Mutations in a minibinder against an RNA 2',3'-cyclic phosphodiesterase

The target was the RNA 2',3'-cyclic phosphodiesterase from Saccharibacillus.

Target sequence: MENERDLLEKSPVRPGDASGEPGEEGEKIEKIEKIEKIEQAKESESGEEAETIEESRPRIFVAVPIGEPAAETLFDWAVSTYGAGRFRRWTDVRDYHLTLKFLGDVESGNIAAIEAALREGFARETPFALHLQGAGTFGLPEAPRVLFAEPTEGSGALGRLAAAAEAALAPLGFAPEKRSFRAHLTLARKYAPGQDNFEPSRLRTAPAVPAGTVDRAVLYRTRMHRRPMYERIAEFPLGGR

Starting binder sequence: MTVQEQLEKIAKMVKKKFPNAEVSIYAKDTSNPIGYLTIILEKGSYRIYLKNGKIELLEQFSDEDVIEEQEKENYEQ

Structure prediction before any mutation:
Amino acid sequence: MENERDLLEKSPVRPGDASGEPGEEGEKIEKIEKIEKIEQAKESESGEEAETIEESRPRIFVAVPIGEPAAETLFDWAVSTYGAGRFRRWTDVRDYHLTLKFLGDVESGNIAAIEAALREGFARETPFALHLQGAGTFGLPEAPRVLFAEPTEGSGALGRLAAAAEAALAPLGFAPEKRSFRAHLTLARKYAPGQDNFEPSRLRTAPAVPAGTVDRAVLYRTRMHRRPMYERIAEFPLGGR
Amino acid sequence: MTVQEQLEKIAKMVKKKFPNAEVSIYAKDTSNPIGYLTIILEKGSYRIYLKNGKIELLEQFSDEDVIEEQEKENYEQ
């Protein structure tokens, strides 16, 4: 089994088999065996483990979710344009969102007060239409840290929601952010090493994506090692119409 | 065979090889079908993409580093 690389890196041989498609089955087996080799190599490593987040201190943020039609359109565009292998991590389509405020690790006993404050604050805000167009990157232009989409309609209203979250949470000890709010939808992270330079000109091909009416904000909890990764723990309907 | 059905077959193979794996499927069966399977193991996470009959494996950037980046993103604009 030490020569898996030689077998998997060559064009597959197609043995005659009544069961149908041996080349496809062999390719699937190859990928699973590659995962096993990566896992086995990690078993021999020594090093410091990342600090584990305690269940008593859930990590939470408040955001606007992005519905399936818009999320699917953006996912399909980004993967088709750049390729799945160009970034080391792609946000799960079911996790697409626009962050309004990150709260960090909070005492679980404080969540009820946080929910009550956010519910009151968002009840004063009006539902609005959202369109996503415009794509960009954070980080190095040739090897971005983040690939994102951003709002073209609804940006002002998203800023008001972010300000409402700040105002609601300040009395609870969550200091307001002094820097300007910039709504963005993270599609992918960490441009893969060993690739050709990122092509920023292709960002202009991002579709104009209607994202429906924003009629609520959501409090999310990060559930590490789960997919989708973000659990909705409370929803806050926006007020008048 | 749909993208969903192909991913379900791969997921069964993964669970047979790694019984404790967490596996999550996303599939869209449209005119341009694409889907992916996410595999979470003790030492890493992986994604297998299906697009136009091609299978691609990606080892994912760690969850802990994603969380750290989330904390910074609203402050560097």

All structures and effects described here came from computation, and none was measured in an experiment.

The first mutant, N74Y, was expected to be a weaker binder than the starting design. In the binder's second helix, N74 had rested against target T99. Tyrosine also reached target K101, F102 and E177, and its backbone hydrogen-bonded to R179. Elsewhere, binder L57 lost target K31 and binder L58 traded target R88 for A84, but these small changes did not clearly explain the drop. The starting design remained the parent sequence, the best so far and the basis for the next mutant.

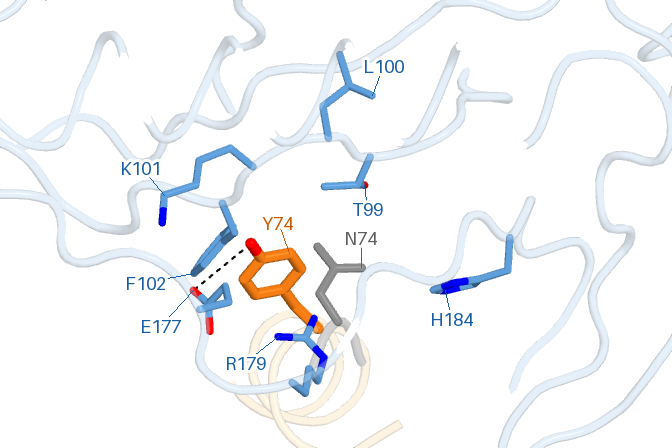
Binder mutation N74Y with target T99, K101, F102, E177 and R179, showing the old side chain in gray, the new one in orange and target residues in blue. The close-ups each come from a single predicted structure, whose polar contacts are dashed; the discussion ignores those that don't recur across predictions.

With F61Y, computed binding went up. In the loop before the binder's second helix, either ring lay against target R88, R89 and K190, while the backbone hydrogen-bonded to R88 and R89. The added hydroxyl had no identified partner, so the local contacts did not account for the gain, although binder E64 picked up a hydrogen bond to target H225. F61Y entered the parent sequence.

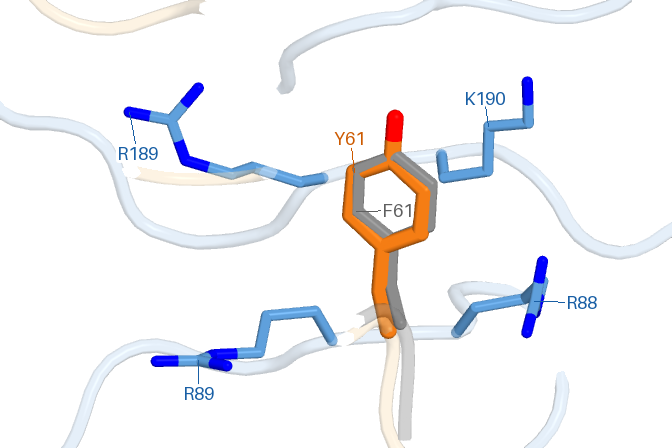
Binder mutation F61Y with target R88, R89, R189 and K190.

Y26M+Y61F+Y75H was expected to be a much weaker binder. On the binder's first strand, methionine at 26 touched target F75 in place of V93 and R94, and neighboring binder I25 lost its backbone hydrogen bond to R94. The restored F61 held no lasting contact, and histidine at 75, in the second helix, replaced contacts with target E177, R179 and F181 with a backbone hydrogen bond to R179. With losses spread so widely, no single mutation could be blamed. The parent sequence was kept.

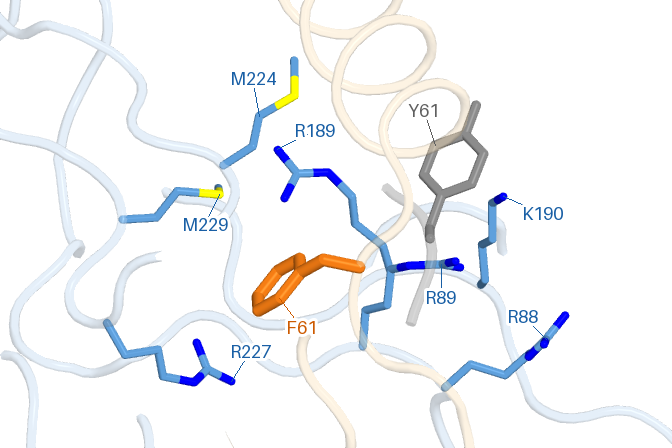
Binder mutation Y61F with target R88, R89, K190 and R227.

Computed binding went down for S62G+I67V. Loop position 62 only grazed target R89 as either serine or glycine. In the second helix, I67 had fitted against target R59, T222, M224 and M229, whereas the shorter valine kept R59 and M224 and added a backbone hydrogen bond to R59. Poorer filling of this patch, or a floppier loop from the glycine, may have been responsible. Neither mutation was retained.

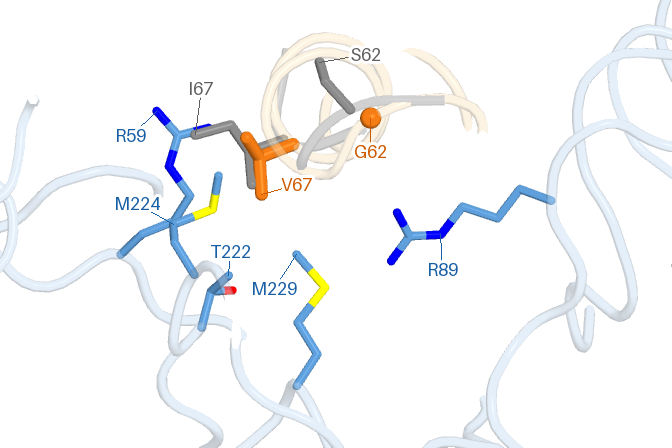
Binder mutations I67V and S62G with target R59, R89, T222, M224 and M229.

Y49F gave what was expected to be a stronger binder. On the binder's third strand, tyrosine had contacted target F75 and A84, and phenylalanine engaged W90 as well. These neighbors are largely nonpolar, so removing the hydroxyl probably let the ring settle in without the cost of burying a polar group. Y49F joined the parent sequence.

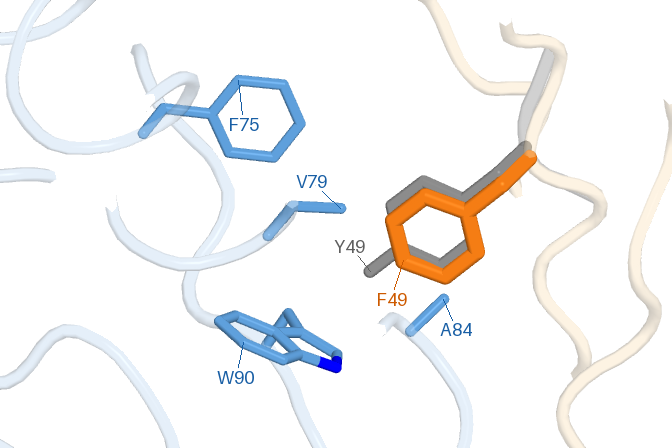
Binder mutation Y49F with target F75, V79, A84 and W90.

Q60K sent computed binding down. This binder loop residue had only brushed target R88, R89, W90 and R227, and lysine was similarly loose beside I38 and R89. The whole binder shifted, and its S24 and I25 lost their hydrogen bonds to target R94. A positive charge among arginines might have prompted the move, though only as the loop sat in this particular design. The parent sequence stood.

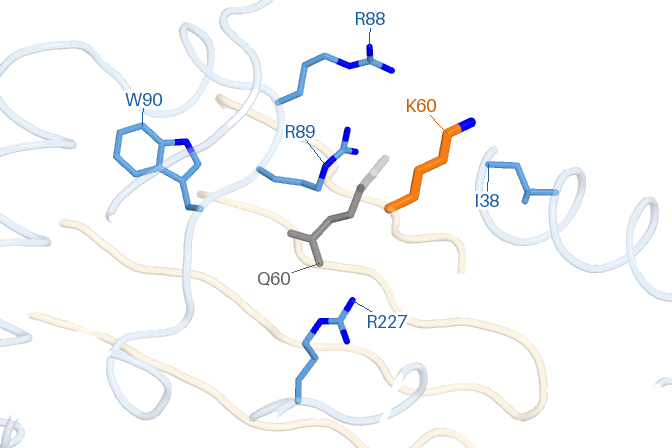
Binder mutation Q60K with target I38, R88, R89, W90 and R227.

For I40Y+F49Y+E56Q, computed binding fell sharply. On the binder's second strand, I40 had touched target H225, R226 and R227, but tyrosine kept only R227. The tyrosine restored at 49 gained target V79 while losing F75 and W90. On the fourth strand, Q56 preserved the hydrogen bond to the backbone of target G85 but left A84. Reversing Y49F plausibly contributed, although the three effects could not be separated, and all three mutations were dropped.

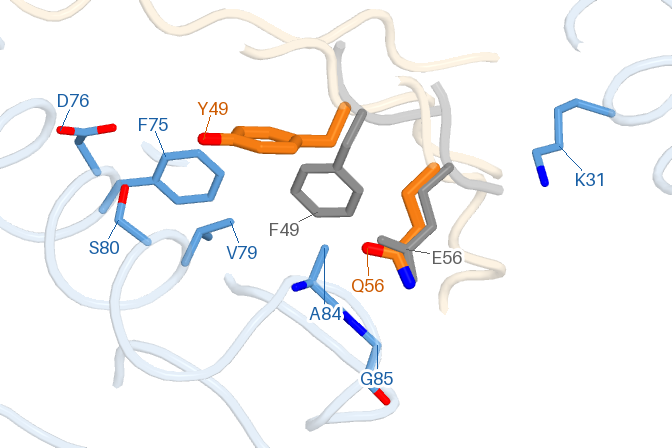
Binder mutations F49Y and E56Q with target F75, V79, A84 and G85.

M13Y+Y36H+S62M was expected to be a far weaker binder, and it could not be placed reliably on the target. In the parent sequence, M13 of the first helix nestled against target K28, I29 and I32, while S62 hardly met the target. Y36, on the second strand, contacted target F75, D92 and V93 and hydrogen-bonded to D92 and the V93 backbone. Disturbing either of these well-connected sites could have been costly. The parent sequence was unchanged.

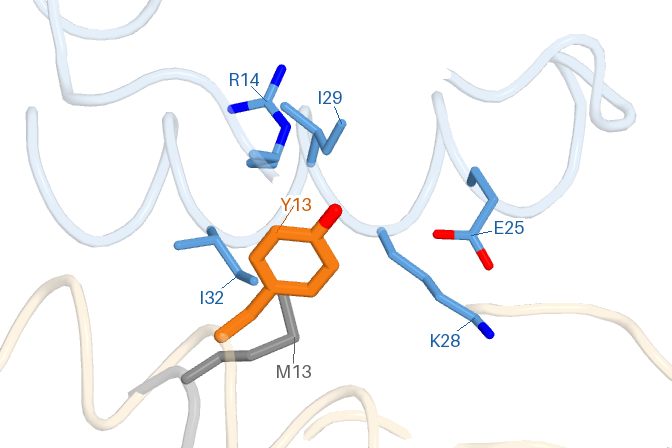
Binder mutation M13Y with target E25, K28, I29 and I32.

I55E lowered computed binding greatly. Isoleucine on the binder's fourth strand had lain along target E27, K28 and K31. Glutamate formed a salt bridge with K31, but it lost E27, the binder shifted, and binder M13 came away from target K28 and I29. Lysines have long hydrocarbon stems, and a nonpolar partner for those stems apparently mattered more here than a complementary charge. Isoleucine stayed.

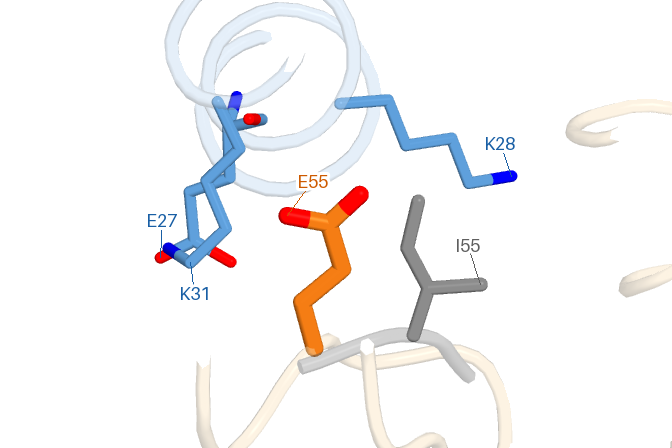
Binder mutation I55E with target E27, K28 and K31.

Y36R was expected to be a much weaker binder, with no dependable placement on the target. Arginine might in principle have paired with target D92, but tyrosine had offered both a ring against target F75 and V93 and hydrogen bonds to D92 and the V93 backbone. That combination was probably hard to replace, and this single mutation showed that a change at 36 alone could undo the modelled complex. The parent sequence kept Y36.

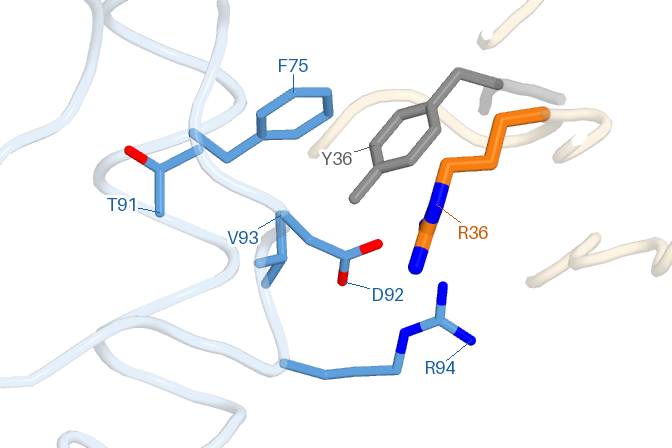
Binder mutation Y36R, laid onto the earlier design's pose, with target F75, D92, V93 and R94.

Computed binding rose with R47M+N74Y. On the binder's third strand, R47 had hydrogen-bonded to the backbone of target W90 but sat close to the like charge of target R227. Methionine removed that charge and lay against W90. Y74 exchanged target T99 for K101, kept F102 and made a backbone hydrogen bond to R179. Because N74Y alone had been unfavorable, relief of repulsion at 47 was an attractive explanation, but the parent sequence had changed since then and R47M was never tested alone. Both mutations were carried forward.

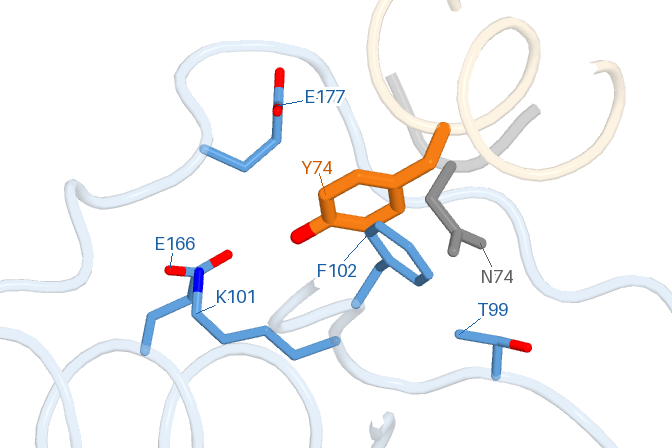
Binder mutation N74Y with target T99, K101, F102 and E177.

F49K was expected to be a weaker binder. Phenylalanine had by now been touching target F75, V79, A84 and W90, and lysine reached only F75 and V79. As with the earlier hydroxyl, a polar group seemed ill suited to this nonpolar patch, and a flexible chain covered less of it than a ring. F49 remained in the parent sequence.

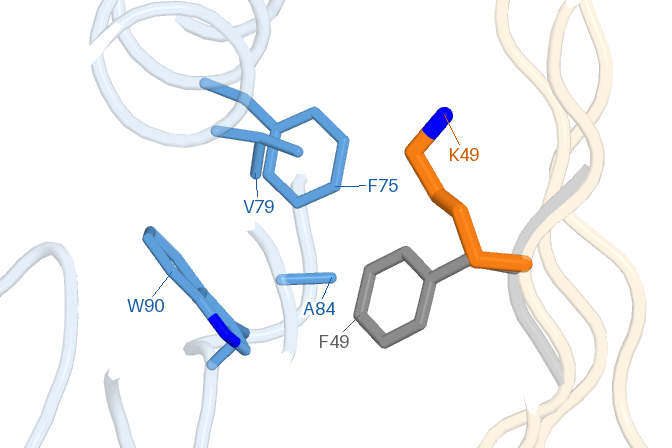
Binder mutation F49K with target F75, V79, A84 and W90.

With K51V+Q60K+E69D, computed binding went up. On the third strand, K51 had made no persistent contact, and valine only skimmed target V79. K60 gave up glutamine's contacts with target R89, W90 and R227 for a salt bridge with target E39, a partner it had not found when tried alone. In the second helix, D69 kept the salt bridge to target K190 and moved the other from R189 to R89. Binder E59 also paired with target R88. Better charge matching may have helped, but the credit belonged to the set, which entered the parent sequence together.

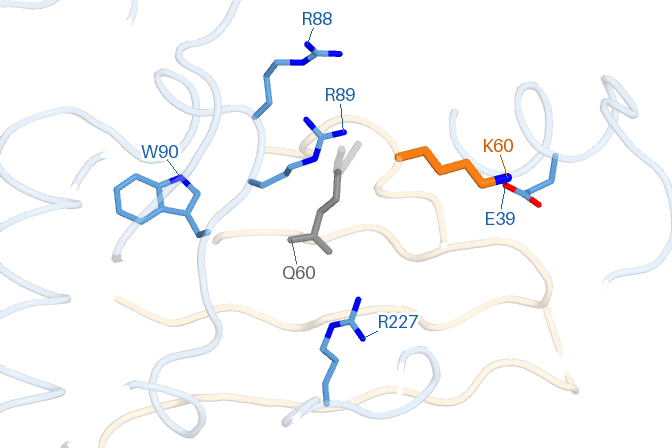
Binder mutation Q60K with target E39, R88, R89, W90 and R227.

Computed binding dropped steeply for F49W+L58P. Tryptophan retained target F75, A84 and W90 and added V79. On the fourth strand, L58 had lightly touched the target stretch from A84 to W90, whereas proline met target K31 and I35, and binder M13 and S24 lost contacts farther away. Proline lacks a backbone NH and may have distorted the strand, or the larger ring may have crowded its site. Neither was kept.

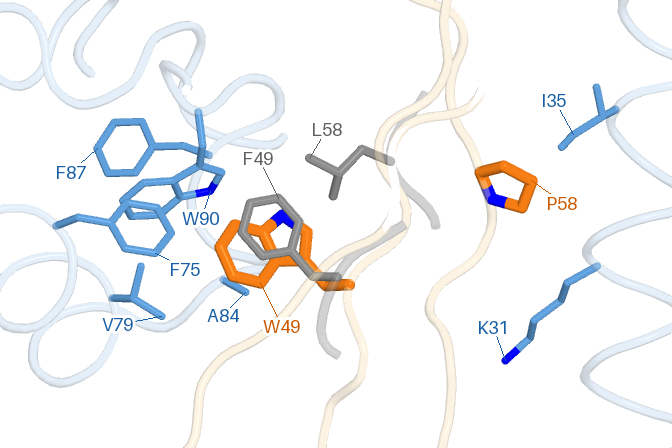
Binder mutations F49W and L58P with target K31, I35, F75, A84 and W90.

S24N left computed binding about the same. On the binder's first strand, asparagine reproduced serine's hydrogen bonds to target R94 and the R227 backbone, and it also lay against R227. Either small polar side chain seemed adequate, and the parent sequence kept serine.

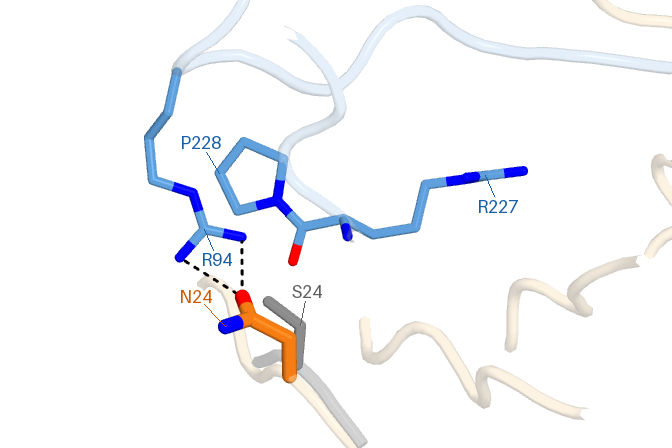
Binder mutation S24N with target R94, R227 and P228.

Y61E was expected to be neither a stronger nor a weaker binder. This loop tyrosine now touched only target R89, and glutamate kept that contact while adding salt bridges to target R89 and R227. Exposed ion pairs often yield little because both partners must shed water, which may explain the lack of gain. Y61 was retained.

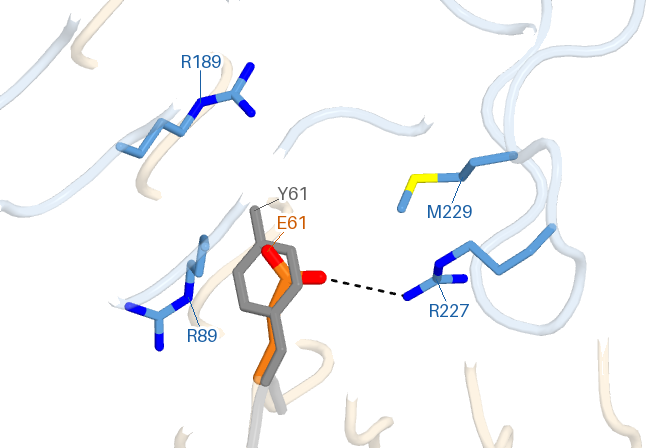
Binder mutation Y61E with target R89, R189, R227 and M229.

Computed binding was essentially unchanged by S24E+V66F+E73D. E24 formed a salt bridge with target R94 but lost the hydrogen bond to the R227 backbone. In the second helix, F66 added target T222 and Y230 to valine's contacts with M224 and M229. The shorter D73 kept the salt bridge to target R189 and a backbone hydrogen bond to H184, but lost T186. Gains and losses may have cancelled, and the parent sequence stayed.

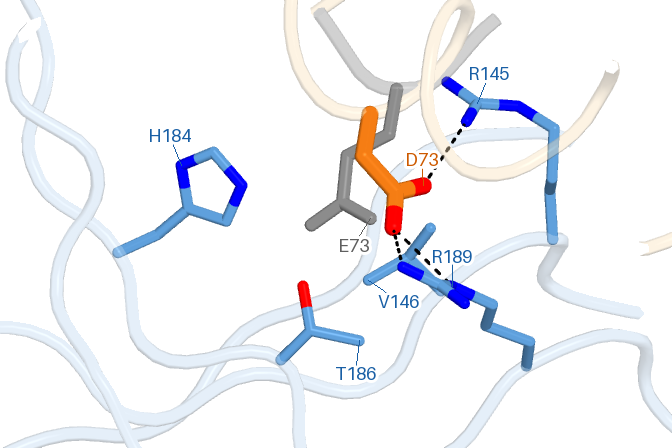
Binder mutation E73D with target H184, T186 and R189.

The best design overall therefore carried R47M+Y49F+K51V+Q60K+F61Y+E69D+N74Y. It was expected to be a much stronger binder than the starting design, and its interface was predicted with confidence.

Final binder sequence: MTVQEQLEKIAKMVKKKFPNAEVSIYAKDTSNPIGYLTIILEKGSYMIFLVNGKIELLEKYSDEDVIEDQEKEYYEQ

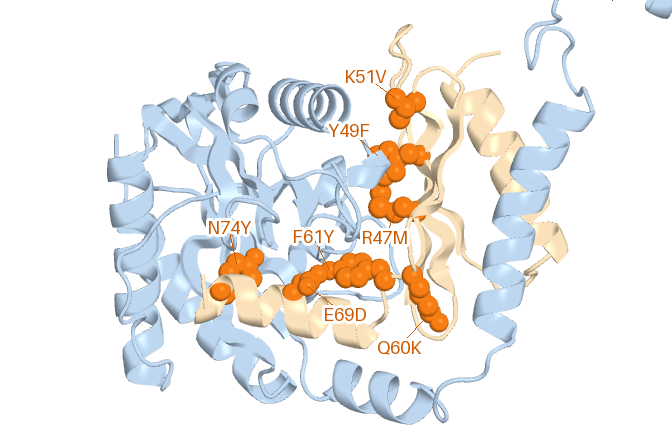
The whole final complex, with the target in pale blue, the binder in pale orange and side chains that differ from the start as orange spheres.

The predictions favored a binder that covered the target's nonpolar patches closely. Binder position 36 was best served by tyrosine, with its ring against target F75 and V93 and a hydrogen bond to D92. Position 49 favored phenylalanine among target F75, A84 and W90, and position 55 favored isoleucine along target K28 and K31. Binder M13, Y26, I40 and I67 also looked worth keeping, and methionine at 47 suited target W90, although these positions were changed only alongside others.

Around those contacts, the predictions favored acidic residues at binder 59, 69 and 73 facing target R88, R89, R189 and K190, and accepted serine or asparagine at 24 beside target R94. Position 61 preferred tyrosine to phenylalanine and later tolerated glutamate. K60 and Y74 succeeded only in combination with other mutations. The changes to avoid were arginine at 36, a hydroxyl or charge at 49, glutamate at 55 and probably proline at 58. A new salt bridge was not enough to raise computed binding, particularly when it displaced a well-fitted nonpolar side chain.